The starting design is an antibody Fv directed at cyanovirin from Pseudomonadota.

Target: MSRFIPAGSYQKTASHINSNLYGKARRRDQSWIASGFNISSLSGGLVNYDGALQSENDSLPVTGFIPNGSYQQTTENIAVALTAYCQKRDGSWQWASLDITSYKQGDGDIANIDGELKIQK

Starting design: VH: QVQLQQWGAGLLKPSETLSLTCAVYGGGLIRHFLSWIRQPPGKGLEWIGEIIETGRINYNPSLKSRVTMSVDTSKNQFSLKVSSVTAADTAVYFCARFNLKDDSEEVWGKGTTVTVSS VL: QSVLTQPPSASGTPGQRVSISCSGSSSNIGRHWVWWYQQLPGTAPKLLIFLNQFEPSGVPDRFSGSKSGTSASLAISGLRSEDEADYYCAAQDSRLKNPVFGTGTKVTVL

Predicted structure:
């Protein structure tokens, strides 16, 4: 069970489901660089290693879809994108992306509506 | 380093079928989606469609009746056909590959100029 | 492209900051991420900004993107002669059911 892939009805009609975290991470020289990590299979947390986000062993609980870790202290503009290839009503498929940075369990169902990912009440 | 090379007939008469092919070098098609985008002379970009390695597909609705895309995983290639061309189909046609697992990774071909004469 | 509207041109001198607007609607920029592309003359578009604000590897951080409501903006700080190009925003559109590109902005370096 992936910790950073939200549950929802979209999963029944989607393929290639991914969750990616992005942010502007501080390097050791105090410059900032855009960095990302595919968190779809992440079971722990993240660390910022000289501007590169990397996995670390961490079992701390999370309440949303932003991994825990010290990277949060040195990473700005954190965003999480849920992406999938979603089936449309006419049987064709399209790539879809949803901002889940602030999404938490209980915020409603994530559904595939005619090839688009939407949060529904 | 991933590169896309594209080819096909560049000069067509009205009513003919446009056929273009794009080959991927230094990478694969699995876990990617593959697109065609065109640009008429002096104008902006128009998305034509996308396909993944399993053959699942999405077309621009305004072009859907005339467009067919396909993928050949054994050759690491994907293709575009546009039937019943007119002068309005004159454009530079680009192929592109997008990573389903990394929103920042995309690679574009250099473009193929297609002219539909009278 | 009437869906995403950009100014047709923008200009600046070397070292200046140039901003390019992209006006959309609730069916595109208002609910979907924004991409920005640079197109040098005679070349394919190159991804400059993804997901509203992030530069991919190899793109200088003097290119920055932002989004507010149904509009997006690309800023080029420290303008250089090699920045002379066409710039396009892009986003998914829920009514057209496909990605759309902006009308394009030609940046001239004076």
């Amino acid at each position: 069970m992936s910790r950073f892939i939200p549950a929802g009805s979209y999963q029944k009609t989607a393929s290639h489901i991914n969750s990616n975290l992005y942010g502007k991470a501080r390097r050791r020289d105090q410059s900032w660089i855009a960095s990302g990590f595919n968190i779809s299979s992440l079971s722990g947390g993240l660390v910022n290693y000289d501007g590169a986000l990397q996995s670390e062993n961490d079992s701390l609980p999370v309440t949303g879809f932003i991994p825990n870790g010290s990277y949060q202290q040195t990473t700005e503009n954190i965003a999480v994108a849920l992406t999938a290839y979603c089936q449309k009503r006419d049987g064709s498929w399209q790539w879809a992306s949803l901002d889940i940075t602030s999404y938490k369990q209980g915020d409603g169902d994530i559904a595939n509506i005619d090839g688009e990912l939407k949060i529904q009440k | 380093q991933v590169q896309l090379q594209q080819w096909g007939a560049g000069l067509l008469k009205p009513s003919e079928t446009l056929s273009l092919t794009c080959a991927v070098y230094g990478g694969g098609l699995i876990r990617h989606f593959l697109s065609w985008i065109r640009q008429p002379p002096g104008k902006g970009l128009e998305w034509i469609g996308e396909i993944i390695e399993t053959g699942r597909i999405n077309y621009n609705p305004s072009l859907k009746s005339r467009v067919t895309m396909s993928v050949d995983t054994s050759k690491n290639q994907f293709s575009l056909k546009v039937s019943s061309v007119t002068a309005a189909d004159t454009a530079v046609y680009f192929c592109a590959r997008f990573n389903l697992k990394d929103d920042s990774e995309e690679v574009w071909g250099k473009g193929t100029t297609v002219t539909v004469s009278s | 492209q009437s869906v995403l509207t950009q100014p047709p041109s923008a200009s600046g001198t070397p070292g200046q900051r140039v901003s390019i607007s992209c006006s959309g609607s609730s069916s595109n920029i208002g609910r979907h991420w924004v991409w920005w592309y640079q197109q040098l003359p005679g070349t394919a578009p190159k991804l400059l900004i993804f997901l509203n604000q992030f530069e991919p590897s190899g793109v200088p951080d003097r290119f920055s993107g932002s989004k507010s409501g149904t509009s997006a903006s690309l800023a080029i700080s420290g303008l250089r002669s090699e920045d002379e190009a066409d710039y396009y925003c892009a986003a998914q559109d829920s009514r057209l059911k496909n990605p759309v590109f902006g009308t394009g902005t030609k940046v001239t370096v004076l």

All structures and binding effects described here are computed predictions, not experimental measurements. Binder residues carry H: or L: for the heavy or light chain, and target residues have no prefix. Numbering runs sequentially along each chain.

The Fv sits mainly on the target's β-strands. CDR-H2 lies against Tyr85, Trp93 and Gln94, while CDR-H3 reaches from His16 to Tyr22. CDR-L2 covers the surface around Tyr22 and Lys24, and the first CDRs of both chains meet at Trp95. Salt bridges form with Lys24, Asp90 and Asp114. Each mutant is made from, and compared with, the best design so far, called the template.

## Mutant 1: H:Leu100→Ile

H:Leu100 in CDR-H3 rests against His16, and its backbone hydrogen-bonds to Asn18. Isoleucine here gives a far worse predicted binder. No reliable pose emerges, so the new contacts are unknown. Since the residues are isomers, branching next to the backbone may be what the loop cannot accommodate.

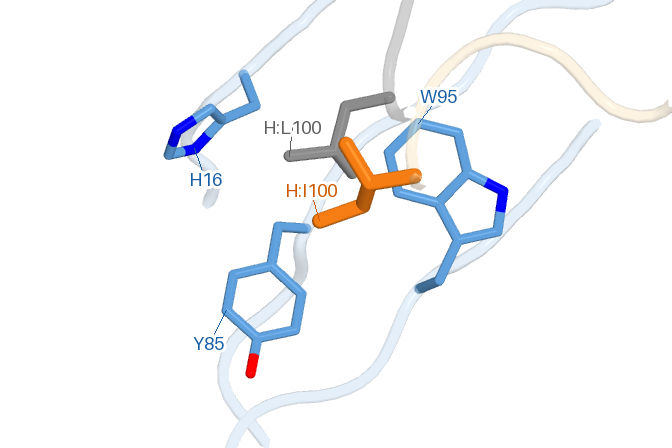
H:Leu100→Ile is shown with the old side chain gray, the new one orange, and target residues His16, Tyr85 and Trp95 blue. These views use one predicted model apiece and draw its polar contacts as dashes; some don't hold up in repeat predictions, and the text doesn't count them.

## Mutant 2: H:Glu53→Leu

Leucine replaces a CDR-H2 glutamate that only grazes His16. The predicted outcome for binding is a steep decline, and the complex cannot be modelled with confidence. So slight a contact does not explain the loss, although a polar group may be needed near the histidine.

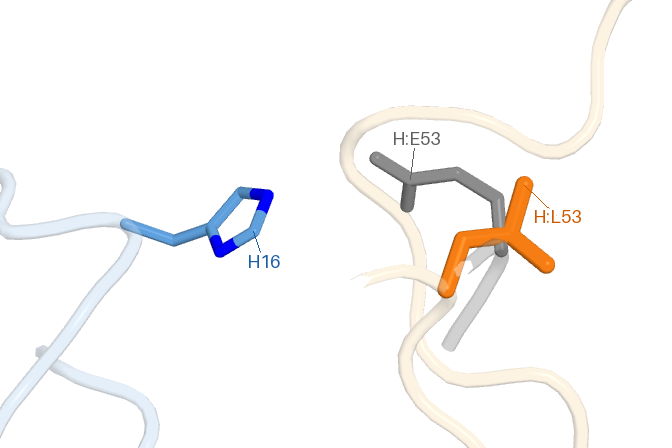
H:Glu53→Leu is shown near His16, with the mutant overlaid on the template's pose.

## Mutant 3: H:Ile57→Ser/H:Asp103→Leu

H:Ile57 in CDR-H2 shares a main-chain hydrogen bond with Trp93. H:Asp103 in CDR-H3 lies against Tyr22, bonding to it through both backbone and side chain. Carrying both mutations, the binder is expected to attach more firmly, and it becomes the template.

Both backbone bonds survive, and H:Leu103 now contacts Thr83 and Trp95 as well as Tyr22, although H:Lys101 loses its contacts with Asn18 and Asn20. Covering this largely nonpolar patch plausibly outweighs the lost bonds, but neither mutation is tested alone.

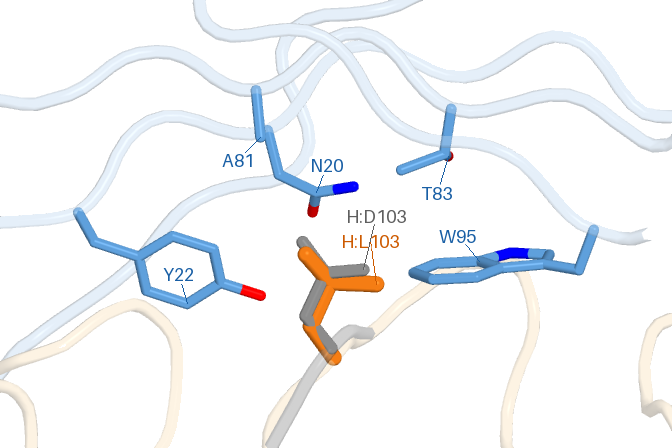
H:Asp103→Leu is shown among Asn20, Tyr22, Ala81, Thr83 and Trp95.

## Mutant 4: H:Arg31→Asn

H:Arg31 in CDR-H1 makes no lasting contact with the target. Asparagine yields a better predicted binder and joins the template. It merely brushes His16, too little to account for the gain, though removing a long, charged side chain may help.

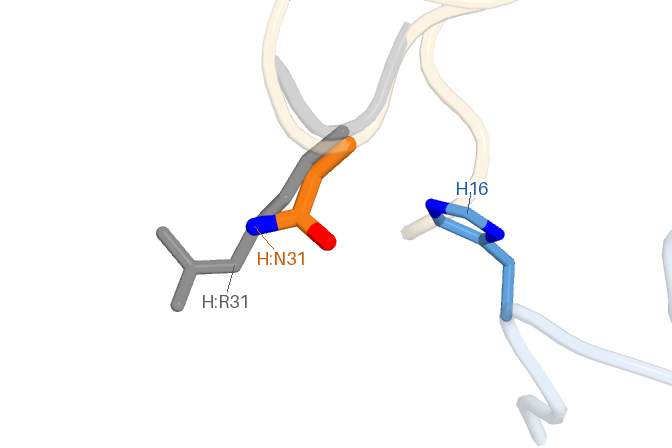
H:Arg31→Asn is shown beside His16.

## Mutant 5: L:Phe54→Thr

Threonine replaces a CDR-L2 ring that spans Tyr22, Gly23, Lys24, Ala34 and Ala79. The computed outcome is a large decline in binding. Of these contacts only Tyr22 remains, and among other shifts, neighbouring L:Gln53 loses its hydrogen bond to Asn77. The small glycine and alanines probably leave a shallow surface that a ring can cover and threonine cannot.

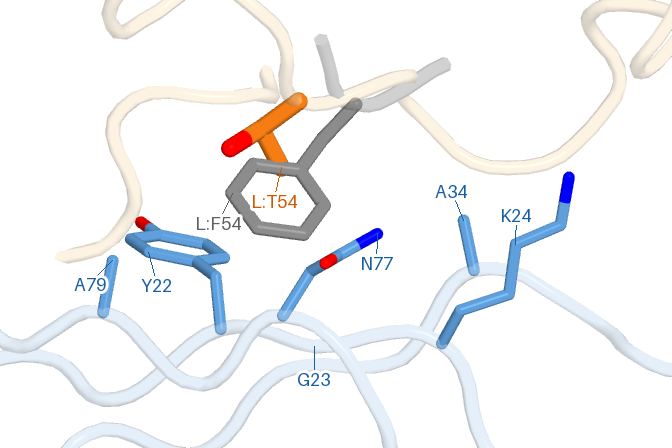
L:Phe54→Thr is shown with Tyr22, Gly23, Lys24, Ala34, Asn77 and Ala79.

## Mutant 6: H:Lys101→Asn

In the template, H:Lys101 of CDR-H3 holds Asn38 through its backbone. With asparagine, the binder is predicted to attach about as firmly, so lysine stays. The backbone bond persists and the new side chain bonds to Asn18, perhaps only replacing a similar bond to water.

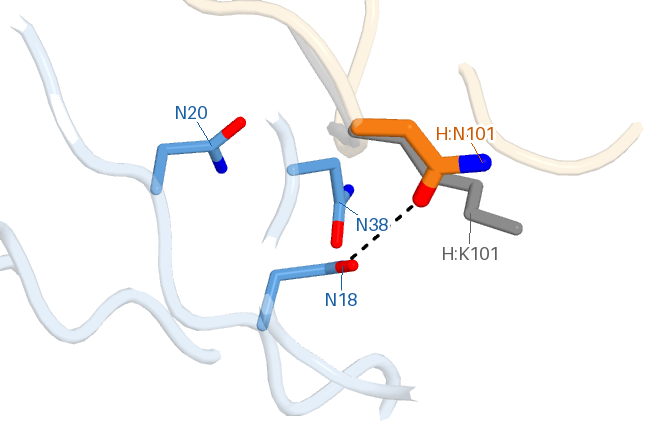
H:Lys101→Asn is shown near Asn18, Asn20 and Asn38.

## Mutant 7: H:Glu50→Phe

H:Glu50 in CDR-H2 leans on Tyr85 and hydrogen-bonds to the backbone of Trp95. Phenylalanine makes a worse predicted binder. The ring scarcely reaches Tyr85 and cannot form the bond, while L:Trp33 trades its hydrogen bond to Ser97 for extra packing. Leaving a target backbone group without its partner is a likely cost.

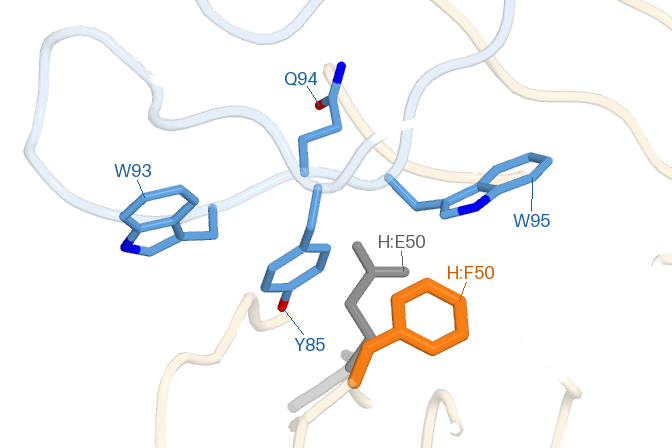
H:Glu50→Phe is shown with Tyr85, Trp93, Gln94 and Trp95.

## Mutant 8: H:Ser104→Gly

Glycine replaces a CDR-H3 serine in marginal contact with Tyr22. The modelled outcome is essentially no change in binding, and serine is retained. Glycine makes the same faint contact, suggesting that this side chain contributes little.

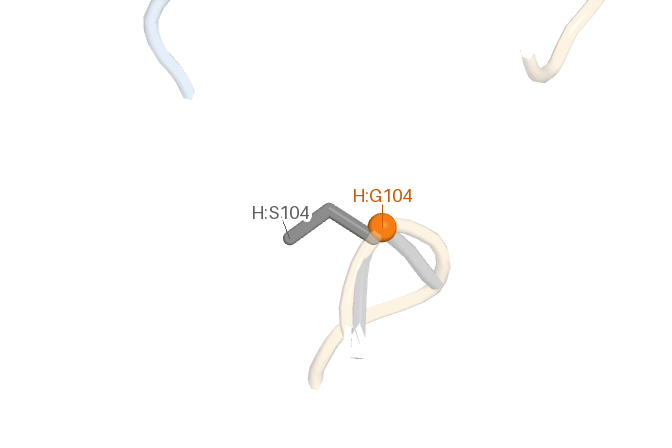
H:Ser104→Gly is shown with no target residue close enough to draw.

## Mutant 9: L:Glu55→Gln

L:Glu55 in CDR-L2 forms a salt bridge with Lys24 and rests on Ala34. Carrying glutamine, the binder is expected to hold with similar firmness, leaving the template unchanged. Both contacts fade to a light touch. The ion pair may earn little more than it costs to strip water from the two charges.

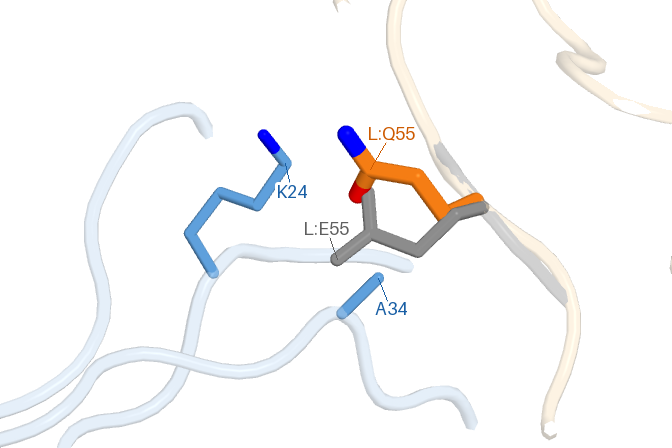
L:Glu55→Gln is shown beside Lys24 and Ala34.

## Mutant 10: H:Phe33→Leu

H:Phe33 in CDR-H1 sits against Trp95. Leucine gives a better predicted binder, which becomes the template. It reaches both Tyr85 and Trp95, and H:Phe98 now also meets Trp95. The smaller side chain seems to let the surrounding rings fit together more closely.

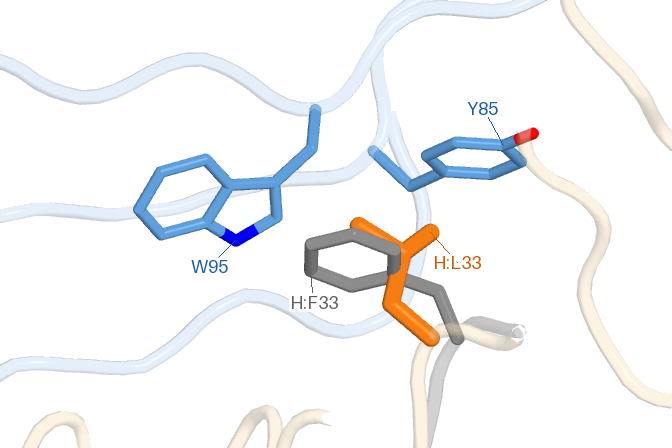
H:Phe33→Leu is shown with Tyr85 and Trp95.

## Mutant 11: H:Leu33→Phe/H:Ile52→Lys

Phenylalanine returns in place of the leucine touching Tyr85 and Trp95, and lysine replaces a CDR-H2 isoleucine lying on Tyr85. The predicted outcome is a sharp fall in binding.

H:Lys52 still meets Tyr85, but H:Phe33 and H:Glu50 do not pack there. H:Phe98 loses Trp95, and H:Glu53 loses the hydrogen bond it makes to His16 in the template. The reversal presumably forfeits the previous gain, and a charge in this nonpolar cluster may add to the cost, though lysine is not tested alone.

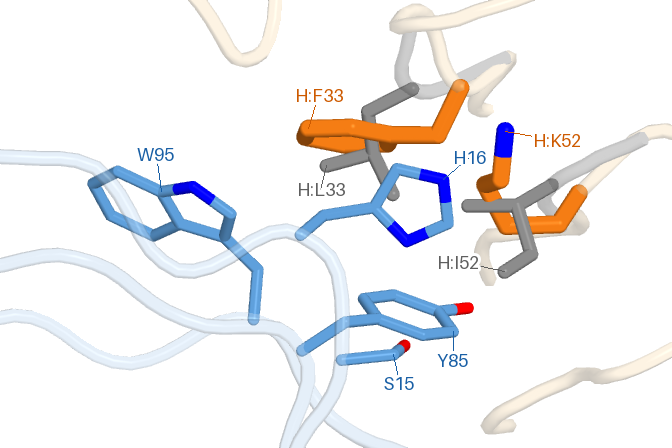
H:Leu33→Phe/H:Ile52→Lys is shown with Ser15, His16, Tyr85 and Trp95.

## Mutant 12: H:Glu50→Thr/L:Phe50→Trp

H:Glu50 engages Tyr85 and the Trp95 backbone, while framework residue L:Phe50 abuts Tyr22. With both replaced, the binder is predicted to attach far less firmly.

Threonine loses the bond to Trp95 and only skims Tyr85. Tryptophan keeps Tyr22, but contacts vanish between H:Asp102 and Tyr22, H:Leu103 and Thr83, and L:Phe54 and Ala79. The missing bond echoes mutant 7, and the larger ring may crowd its neighbours, but the two effects cannot be separated.

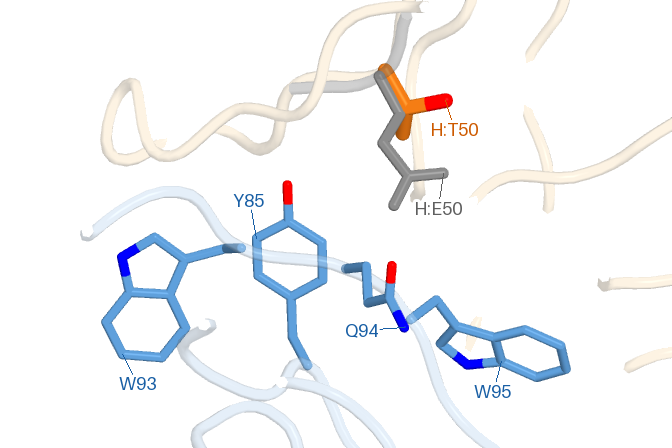
H:Glu50→Thr is shown with Tyr85, Trp93, Gln94 and Trp95.

## Mutant 13: H:Arg56→Tyr/L:Trp33→Tyr

H:Arg56 in CDR-H2 lies along Tyr85 and Trp93, its backbone bonded to Tyr85. L:Trp33 in CDR-L1 hydrogen-bonds to Ser97 and touches Asp99. The two tyrosines bring no appreciable change in predicted binding and are not kept.

H:Tyr56 reproduces the arginine's contacts, while L:Tyr33 rests on Ala81, Ser97 and Asp99 without the hydrogen bond. Elsewhere, L:Gln92 bonds to Gln94 and L:Lys97 pairs with Glu116. The mutations may each be neutral, or they may cancel.

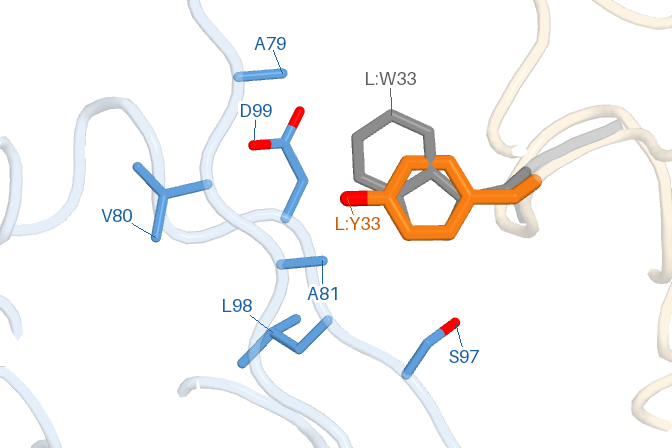
L:Trp33→Tyr is shown with nearby residues including Ala81, Ser97 and Asp99.

## Mutant 14: H:Ser57→Met

Methionine replaces the serine whose main chain pairs with that of Trp93. The computed outcome for binding is about the same, so serine remains. The pairing holds, as suits a contact needing no side chain. New hydrogen bonds from L:His32 to Glu116 and L:Gln92 to Gln94 bring no evident benefit.

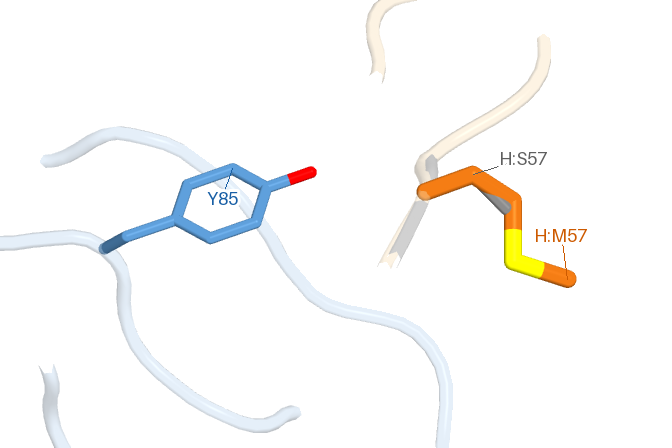
H:Ser57→Met is shown near Tyr85.

## Mutant 15: H:Ser57→Thr

The same serine, backbone-bonded to Trp93, becomes threonine. The binder is expected to attach with roughly equal firmness, and the template stands. The bond again persists, and L:Lys97 gains a salt bridge to Glu116. Such tolerance hints, without proving it, that H:Leu103 supplies the gain in mutant 3.

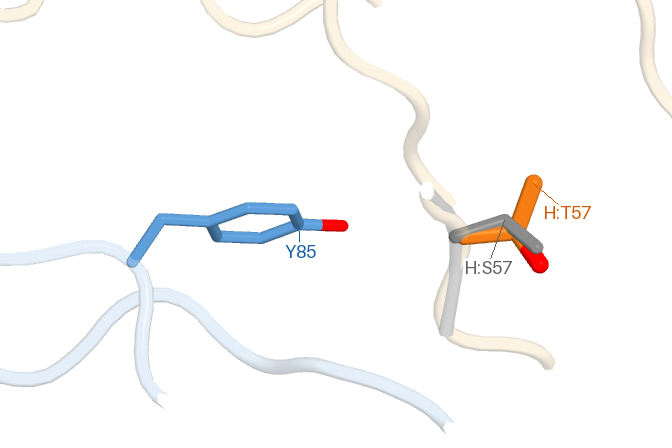
H:Ser57→Thr is shown near Tyr85.

## What the target wants from a binder

The best design of the series is mutant 10, which carries H:Arg31→Asn/H:Phe33→Leu/H:Ile57→Ser/H:Asp103→Leu. It is predicted to bind far better than the starting design, and its interface is modelled with confidence.

Final design: VH: QVQLQQWGAGLLKPSETLSLTCAVYGGGLINHLLSWIRQPPGKGLEWIGEIIETGRSNYNPSLKSRVTMSVDTSKNQFSLKVSSVTAADTAVYFCARFNLKDLSEEVWGKGTTVTVSS VL: QSVLTQPPSASGTPGQRVSISCSGSSSNIGRHWVWWYQQLPGTAPKLLIFLNQFEPSGVPDRFSGSKSGTSASLAISGLRSEDEADYYCAAQDSRLKNPVFGTGTKVTVL

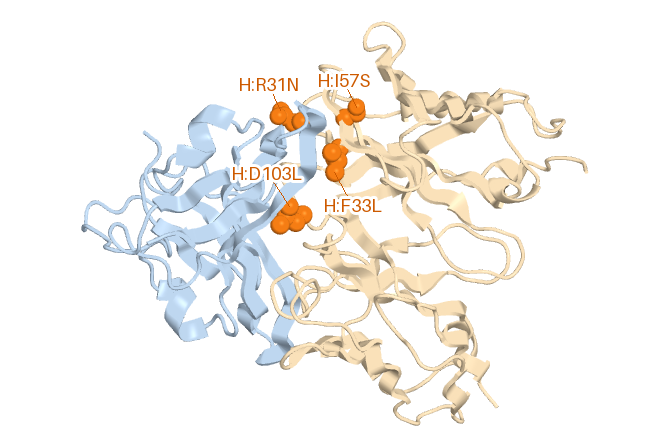
The whole final complex shows the target in pale blue and the binder in pale orange, with side chains that differ from the start as orange spheres.

The predictions favor well-fitted nonpolar side chains over Tyr22, Tyr85 and Trp95: leucine at H:33, probably leucine at H:103, and phenylalanine at L:54 to span the surface around Gly23. Shape appears to count for more than bulk, since leucine outranks phenylalanine at H:33 and isoleucine at H:100. Among polar residues, they favor glutamate at H:50 to bond with the Trp95 backbone, glutamate at H:53 beside His16, and asparagine over arginine at H:31.

There is more freedom at H:57 and H:101, which engage the target through their backbones, and at H:104 and L:55. The changes to avoid are shrinking the L:54 ring, placing a β-branched residue at H:100, and exchanging either CDR-H2 glutamate for a hydrophobic residue. Lysine at H:52 and tryptophan at L:50 are also suspect, although each is seen only in a double mutant.